Substitutions in a minibinder against a Collinsella winged helix-turn-helix protein

Target, a winged helix-turn-helix domain-containing protein from Collinsella (possibly one domain of it): MHEWHLQATREAWHRASLETTYRELSDKDIEFLLAMPPDSGPSRVSEIAKRMGVASNYASQYKRRLLEDGVIGERGRGLVGFDIPAFREFLNEKAF

Starting binder, 94 residues: SIEEKRKETKEKGKELFKKIKKVVKKVLGDNEDNEKVINKAEDRFIERALELGSVDKKSKKILFKDLLKDLKKEFPAESTQLRIALVKFYRSLN

Predicted complex (target, then binder):
């Protein structure tokens, strides 16, 4: 590995990391994340469940997985937000 | 022939949009003002499909992104629900 390639590939490496994270998400993981509006700060899990049309305990399974993967983080009791920089924008572009 | 391919693309596009219309109406409600906006969006969807020459997987991705963009302009309050519904439907087709 040549040193000059490390700097030139930093942006490509970040994109590849986002792509890898996205590839591991299920359709329901993606639906959960899309129910978190990008402009409103922390999202309440009960409201996410409503937008998904599922019970809160069902939504909590996806919350737990997404927390473990570092995609989202806790923002208080019953609240979550995105933890990966630029992932919300990436997801909005890629989800189709 | 080119004419046959164009006709086929149009028919497939209209068939797909029939299903899309049901999804969108479920989010927006079924009334005359919404119907006019949806019909205009269908015209643009079909025109775009003809420009792309197909409704295959790559074309569908572009078509759904363009459709959501058009509908979000007309229905900003429903944009999150529209995005969820359209993405969910799109992914069910793969």
């Amino acid at each position: 590995m040549h040193e000059w390639h490390l700097q030139a590939t930093r942006e490509a490496w970040h994109r590849a990391s986002l792509e890898t994270t996205y590839r591991e998400l299920s359709d329901k993981d993606i639906e959960f994340l899309l129910a978190m509006p990008p402009d409103s700060g922390p999202s309440r899990v009960s409201e996410i469940a409503k937008r998904m049309g599922v019970a809160s305990n069902y939504a909590s399974q996806y919350k737990r997985r997404l927390l473990e993967d570092g995609v989202i983080g806790e923002r208080g009791r019953g609240l979550v937000g995105f933890d990966i920089p630029a992932f919300r924008e990436f997801l909005n572009e890629k989800a189709f | 022939s080119i004419e046959e391919k164009r006709k086929e693309t149009k028919e497939k596009g209209k068939e797909l949009f029939k299903k899309i219309k049901k999804v969108v109406k479920k989010v927006l409600g079924d009334n005359e003002d919404n119907e006019k906006v949806i019909n205009k969006a269908e015209d643009r969807f079909i025109e775009r499909a003809l420009e792309l020459g197909s409704v295959d997987k790559k074309s569908k991705k572009i078509l759904f992104k363009d459709l959501l963009k058009d509908l979000k302009k007309e229905f900003p309050a429903e944009s999150t629900q529209l995005r969820i519904a359209l993405v969910k439907f799109y992914r069910s087709l793969n």

The site on the target comprises Asp27, Lys28, Ile30, Glu31, Leu34, Ala35, Arg51, Met52, Arg88 and Asn92 to Ala95 in helices, with Pro37 and Phe96 in loops. The structures and binding effects described here, however plausible, are computed and not measured. Residues belong to the binder unless marked as the target's. Each mutant is made from, and compared with, the working design, the best so far. Initially this is the starting binder, which cannot be placed reliably on the target.

The p.Arg83Tyr + p.Ile84Arg mutant seemingly has a lower predicted affinity than the working design. These neighbours in helix 4 become aromatic and positively charged, respectively. Neither design docks convincingly, so contacts cannot explain the result, and the pair is dropped.

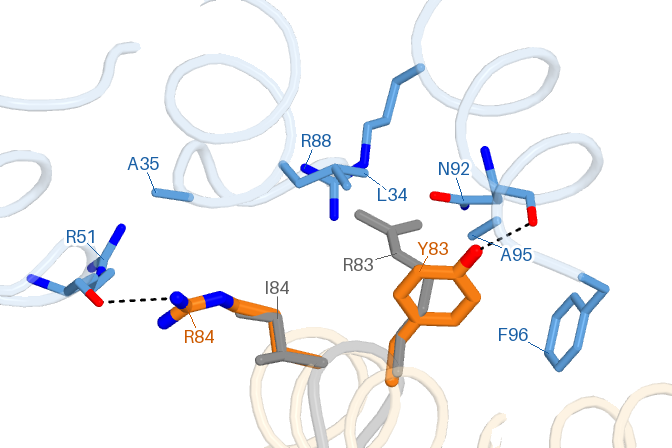
Positions 83 and 84 in p.Arg83Tyr + p.Ile84Arg near target Leu34 and Arg88, with the old binder overlaid on the new pose (old side chains gray, new orange, target blue). Throughout, dashed lines are the polar contacts of just the one model drawn; the text counts only contacts that most of the models share.

With p.Lys61Tyr + p.Lys65Tyr introduced, modelled affinity falls. Aromatic rings replace flexible, charged side chains a turn apart in helix 3, but the binder still finds no dependable position. The cause of the decline is unclear, and both lysines stay.

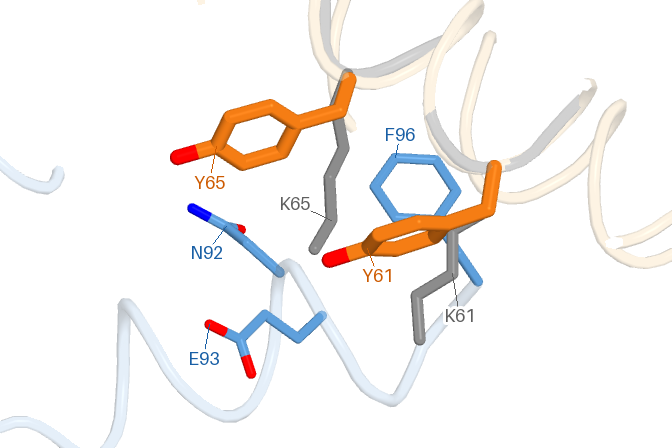
The p.Lys61Tyr + p.Lys65Tyr substitutions near target Glu93 and Phe96, with the old binder overlaid on the new pose.

For p.Ile84Leu + p.Val87Met, the prediction is a probable impairment. Both helix 4 positions remain hydrophobic but lose their branching next to the backbone. With no trustworthy complex to explain the difference, the mutant is set aside.

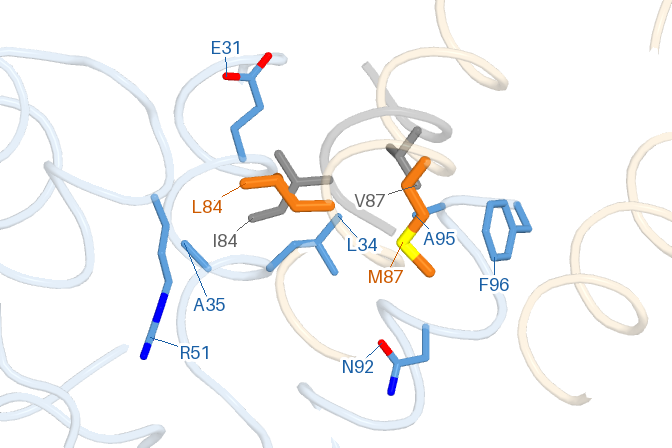
The p.Ile84Leu + p.Val87Met substitutions near target Leu34, Ala35 and Ala95.

The p.Leu68Tyr + p.Arg83Gln mutant appears to have a higher predicted affinity, and a well-defined complex emerges. Tyr68 in helix 3 rests against target Phe96. Gln83 in helix 4 lies against target Leu34 and hydrogen-bonds to target Arg88 and Asn92. A neutral amide plausibly suits this spot, where arginine would face another positive charge and tyrosine may be too bulky. The two contributions cannot be separated, and both substitutions enter the working design.

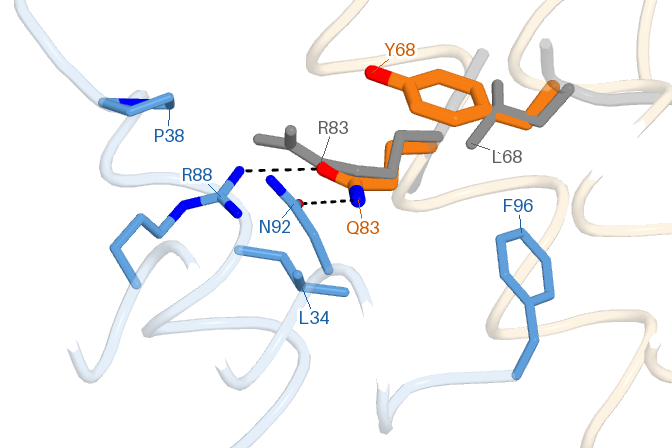
The p.Leu68Tyr + p.Arg83Gln substitutions with target Leu34, Arg88, Asn92 and Phe96.

On introducing p.Lys88Pro + p.Arg91Asn, computed affinity falls sharply and the placement becomes uncertain. In the working design, Lys88 touches target Glu31, while Arg91 forms a salt bridge with target Asp27 and hydrogen-bonds to target Tyr22 and the backbone of target Ala95. The mutant removes positive charge facing an acidic patch, and proline may also distort helix 4. It is discarded.

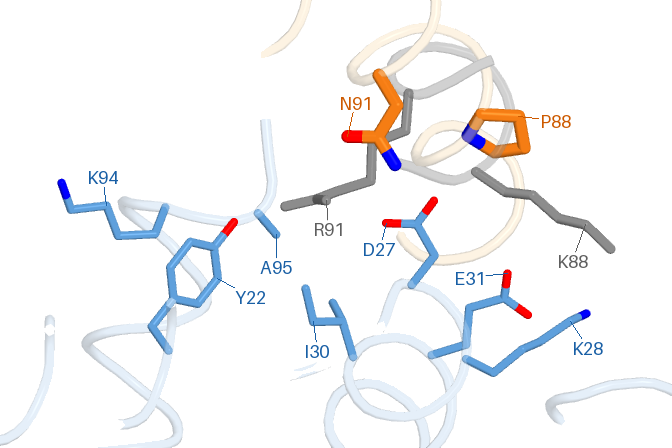
The p.Lys88Pro + p.Arg91Asn mutant overlaid on the earlier pose, near target Asp27 and Glu31.

For p.Phe64Val + p.Gln83Glu + p.Val87Ile, a large impairment is predicted, and no reliable complex remains. Phe64 in helix 3 had contacted target Phe96, and Val87 had nestled among target Leu34, Ala95 and Phe96. Removing a ring, enlarging a snug side chain or charging the hydrogen-bonding amide at 83 could each be responsible. None is kept.

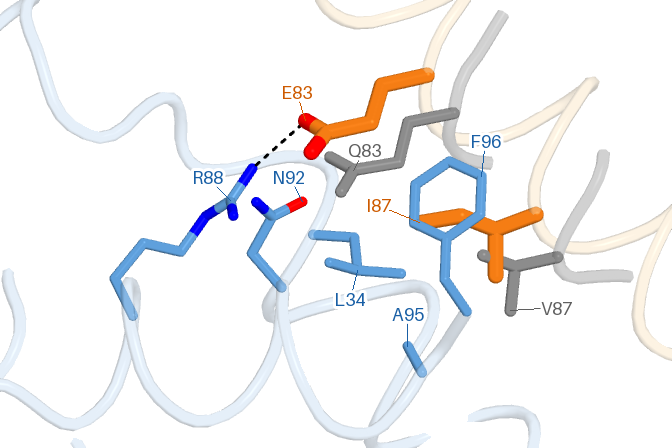
The p.Gln83Glu and p.Val87Ile substitutions with target Leu34, Arg88, Asn92 and Phe96.

The p.Glu47Lys + p.Gln81Arg + p.Lys88Arg mutant seems to exceed the working design in predicted affinity. Arg88 turns the lysine's simple contact with target Glu31 into a salt bridge and hydrogen-bonds to the backbone of target Met52, although it remains near the like charge of target Lys28. Its broad guanidinium group probably helps it reach both partners. Arg81 lies against target Arg51, which glutamine only grazed, and Thr80 and Ile84 gain contacts with target Arg51 and Glu31, respectively. Position 47 in helix 2 has no persistent contact before or after. All three are carried forward.

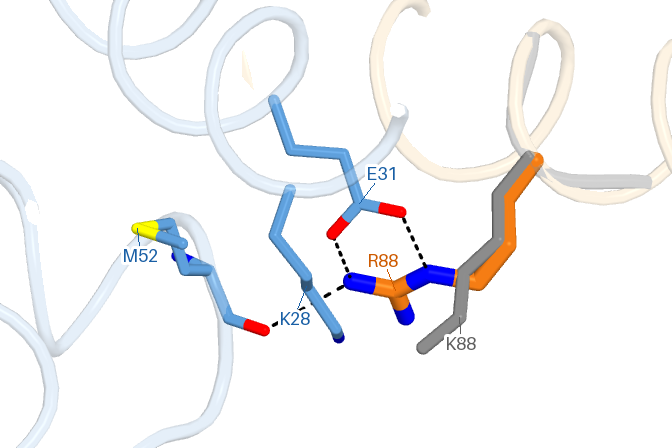
The p.Lys88Arg substitution with target Lys28, Glu31 and Met52.

With p.Tyr68Trp + p.Val87Ile + p.Arg88Asn, modelled affinity drops steeply and the binding mode is no longer defined. Asparagine is too short and uncharged to reproduce the Arg88 salt bridge, while the larger side chains at 68 and 87 may crowd target Phe96. Ile87 again accompanies a large loss, though never in isolation. The working design stands.

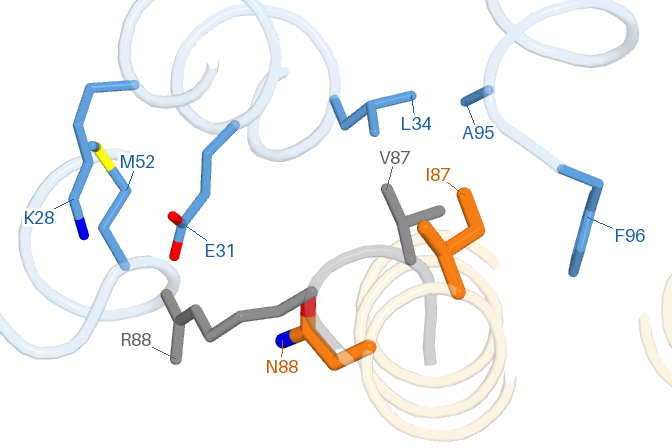
The p.Val87Ile and p.Arg88Asn substitutions near target Glu31, Leu34 and Phe96.

The modelled effect of p.Leu86Phe + p.Arg88Asp is a severe impairment, with no credible docking. Aspartate would put a negative charge beside target Glu31, replacing attraction with repulsion. A rigid ring at 86 may also fit less well than leucine against target Phe96. Neither is adopted.

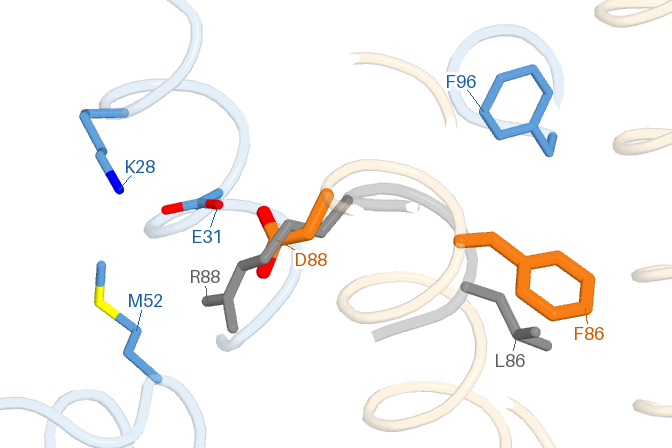
The p.Leu86Phe + p.Arg88Asp substitutions near target Glu31 and Phe96.

The p.Arg81Met + p.Leu86Lys mutant apparently has a far lower predicted affinity, and it cannot be placed with confidence. Methionine replaces the arginine lying along target Arg51, and lysine brings a charge to the hydrophobic contact with target Phe96. Burying that charge could be costly, but the effects are not separable. The mutant is dropped.

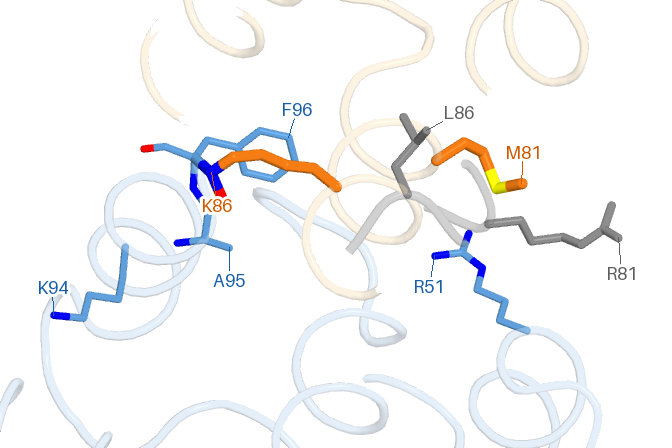
The p.Arg81Met + p.Leu86Lys substitutions near target Arg51 and Phe96.

With p.Glu42Lys + p.Thr80Pro + p.Tyr90His introduced, computed affinity rises. Pro80 keeps threonine's contact with target Arg51 and reaches target Pro37; its compact ring may suit this position early in helix 4. His90 touches target Phe96 as tyrosine did, and position 42 in helix 2 makes no lasting contact. Arg91 gives up target Tyr22 but gains a salt bridge with target Glu31 and a hydrogen bond to the backbone of target Asp27. Lys61 and Lys65 lose hydrogen bonds to the target backbone. The exchange appears favorable overall, and the set joins the working design.

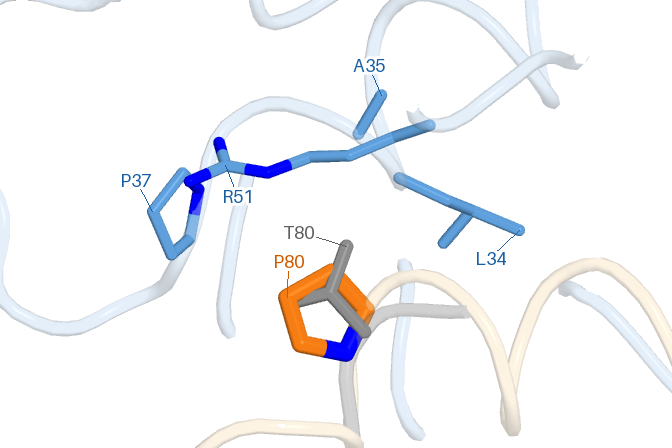
The p.Thr80Pro substitution with target Ala35, Pro37 and Arg51.

For p.Lys72Ala + p.His90Lys, the prediction is a probable improvement. Lys90 retains the contact with target Phe96 and adds a hydrogen bond to its backbone, as might be expected of a long chain with a polar tip. Ala72 in helix 3 gives up only a glancing contact with target Pro38, and Lys65 no longer touches target Phe96. The new bond is a plausible but unproven source of the gain. Both substitutions are retained.

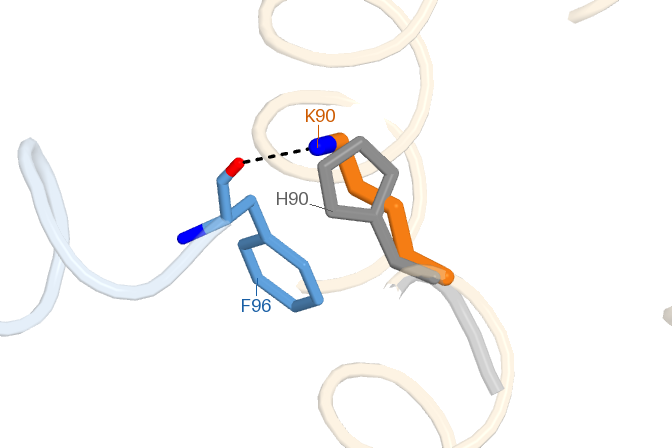
The p.His90Lys substitution beside target Phe96.

The p.Arg81Ile + p.Arg91Lys mutant seemingly has a much lower predicted affinity, although it stays docked. Ile81 still touches target Arg51. Lys91 keeps the salt bridge with target Asp27 but loses arginine's bonds to that residue's backbone and to target Glu31, suggesting that charge alone is insufficient here. Ile84 also parts from target Leu34, and Lys90 loses its hydrogen bond. The pair is rejected.

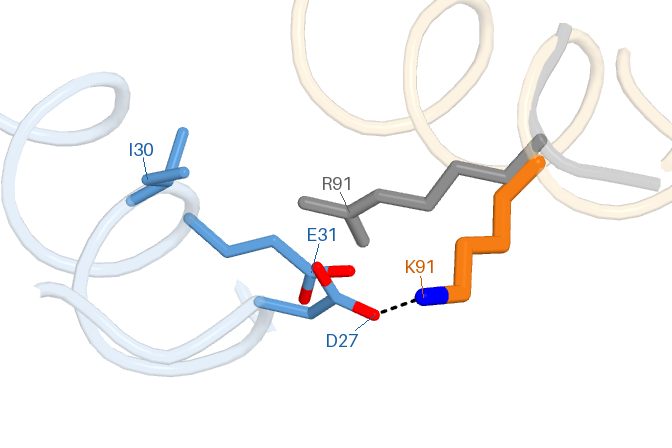
The p.Arg91Lys substitution with target Asp27 and Glu31.

Once p.Gln83Glu + p.Lys90Gln is introduced, modelled affinity falls substantially. Glu83 forms a salt bridge with target Arg88 but loses the hydrogen bond to target Asn92. Gln90 touches target Phe96 without bonding to its backbone. Elsewhere, Lys61 and Lys65 regain bonds to the target backbone, while Lys65 loses its salt bridge with target Glu93 and Arg91 its bond to the backbone of target Asp27. A new salt bridge thus need not mean a net gain, perhaps because a carboxylate is costly to bury beside target Leu34 and Phe96. Neither substitution is kept.

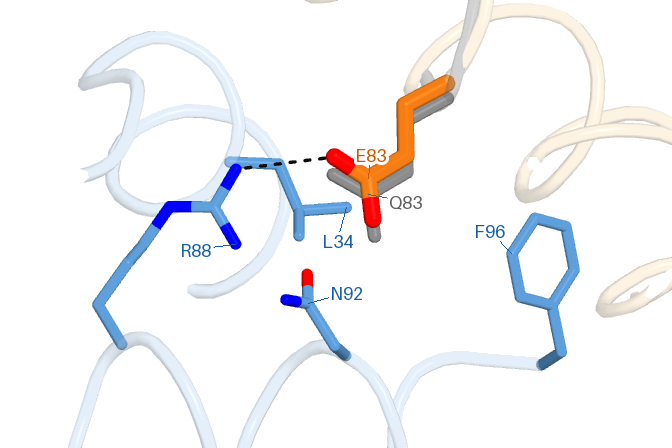
The p.Gln83Glu substitution with target Leu34, Arg88, Asn92 and Phe96.

For p.Lys65Met + p.Gln83Thr + p.Arg88Gln, the computed result is a major impairment. Met65 touches target Glu93 and Phe96 but cannot form lysine's salt bridge. The shorter Thr83 keeps only target Leu34, and Gln88 offers target Glu31 a hydrogen bond in place of a salt bridge, with no bond to target Met52. Arg91 also shifts toward target Tyr22 and Ala95. Relieving the like-charge approach to target Lys28 apparently does not offset these losses, and the mutant is discarded.

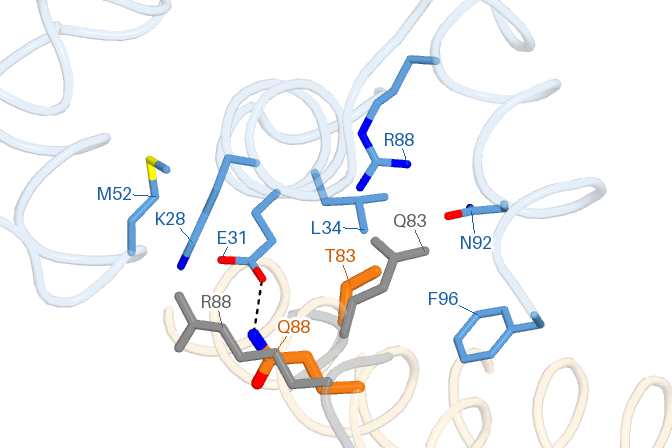
The p.Gln83Thr and p.Arg88Gln substitutions with target Glu31, Leu34, Arg88 and Asn92.

The p.Lys65Glu + p.Arg88Lys + p.Arg91Lys mutant appears far below the working design in predicted affinity. Glu65 touches target Phe96 but loses target Glu93, whose charge it now shares. Lys88 and Lys91 keep salt bridges with target Glu31 and Asp27, respectively, yet neither reproduces arginine's hydrogen bond to the target backbone, and Ile84 loses target Met52. This again points to a role for guanidinium groups, though the charge reversal at 65 may contribute. The working design is unchanged.

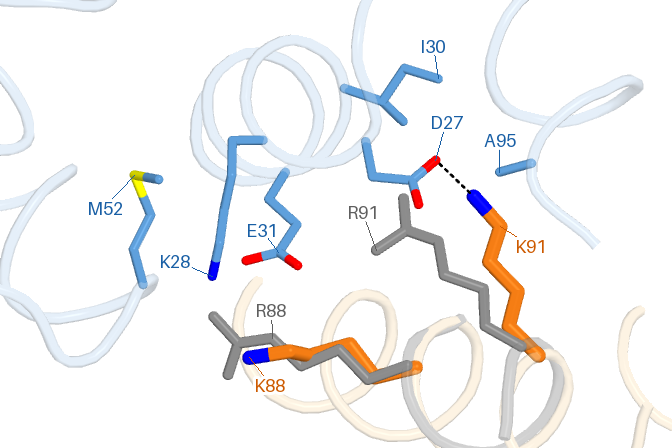
The p.Arg88Lys and p.Arg91Lys substitutions with target Asp27, Glu31 and Met52.

With p.Arg88Glu + p.Arg91Pro introduced, modelled affinity plunges and no dependable complex forms. Both arginines that paired with target Asp27 and Glu31 are gone. Glutamate would be expected to repel that patch, and proline may disrupt helix 4. The pair is dropped.

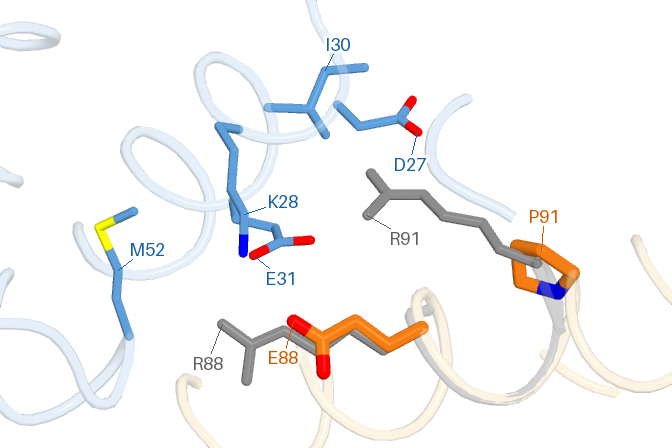
The p.Arg88Glu + p.Arg91Pro mutant overlaid on the earlier pose, near target Asp27 and Glu31.

For p.Phe64Trp + p.Pro80Glu + p.Leu86Met, the prediction is a large impairment, with the binder's position unresolved. Phe64 and Leu86 had both contacted target Phe96, and their replacements may fit it poorly. Glutamate puts a charge where Pro80 met target Ala35, Pro37 and Arg51. No single cause can be identified, and none is adopted.

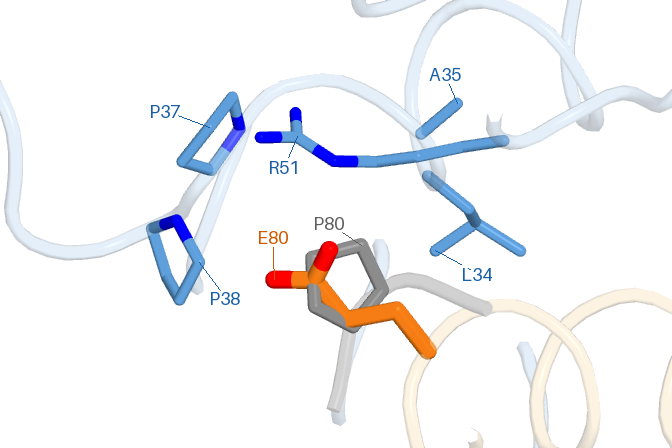
The p.Pro80Glu substitution near target Ala35, Pro37 and Arg51.

The best design overall is the one obtained with p.Lys72Ala + p.His90Lys, which has a confidently modelled interface and a far higher predicted affinity than the starting binder. Relative to the start, it carries p.Glu42Lys + p.Glu47Lys + p.Leu68Tyr + p.Lys72Ala + p.Thr80Pro + p.Gln81Arg + p.Arg83Gln + p.Lys88Arg + p.Tyr90Lys.

Final binder: SIEEKRKETKEKGKELFKKIKKVVKKVLGDNEDNEKVINKAKDRFIKRALELGSVDKKSKKILFKDLYKDLAKEFPAESPRLQIALVRFKRSLN

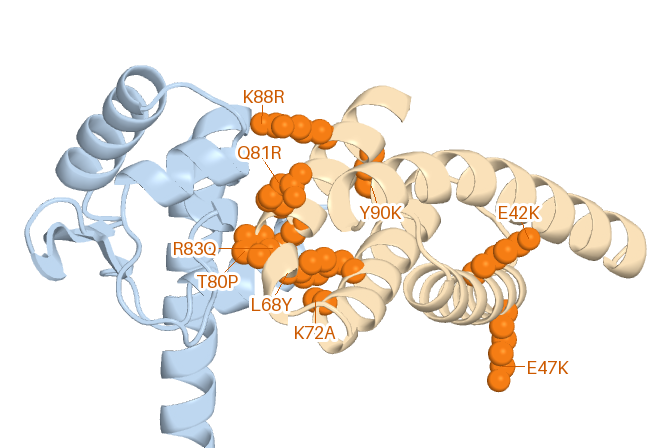
The final complex, with the target pale blue, the binder pale orange and side chains that differ from the start as orange spheres.

The predictions favor an interface carried by helices 3 and 4 of the binder. Around target Phe96, they favor aromatic Phe64 and Tyr68, aliphatic Leu86 and Val87, and the long chains of Lys61 and Lys90, the latter also bonding to the target backbone. Ile84 covers target Leu34, Ala35 and Met52, while compact Pro80 and long Arg81 meet target Arg51. The preferred polar partners are arginines at 88 and 91 for target Asp27 and Glu31, neutral Gln83 for target Arg88 and Asn92, and Lys65 for target Glu93.

The predictions disfavor acidic, neutral or proline replacements for the arginines at 88 and 91, and even lysine appears a poorer choice. They also argue against removing the positive charge at 65, placing a charge at 83 or 86, and resizing the hydrophobic side chains around target Phe96. Because every mutant combines substitutions, each preference for a single position remains an inference.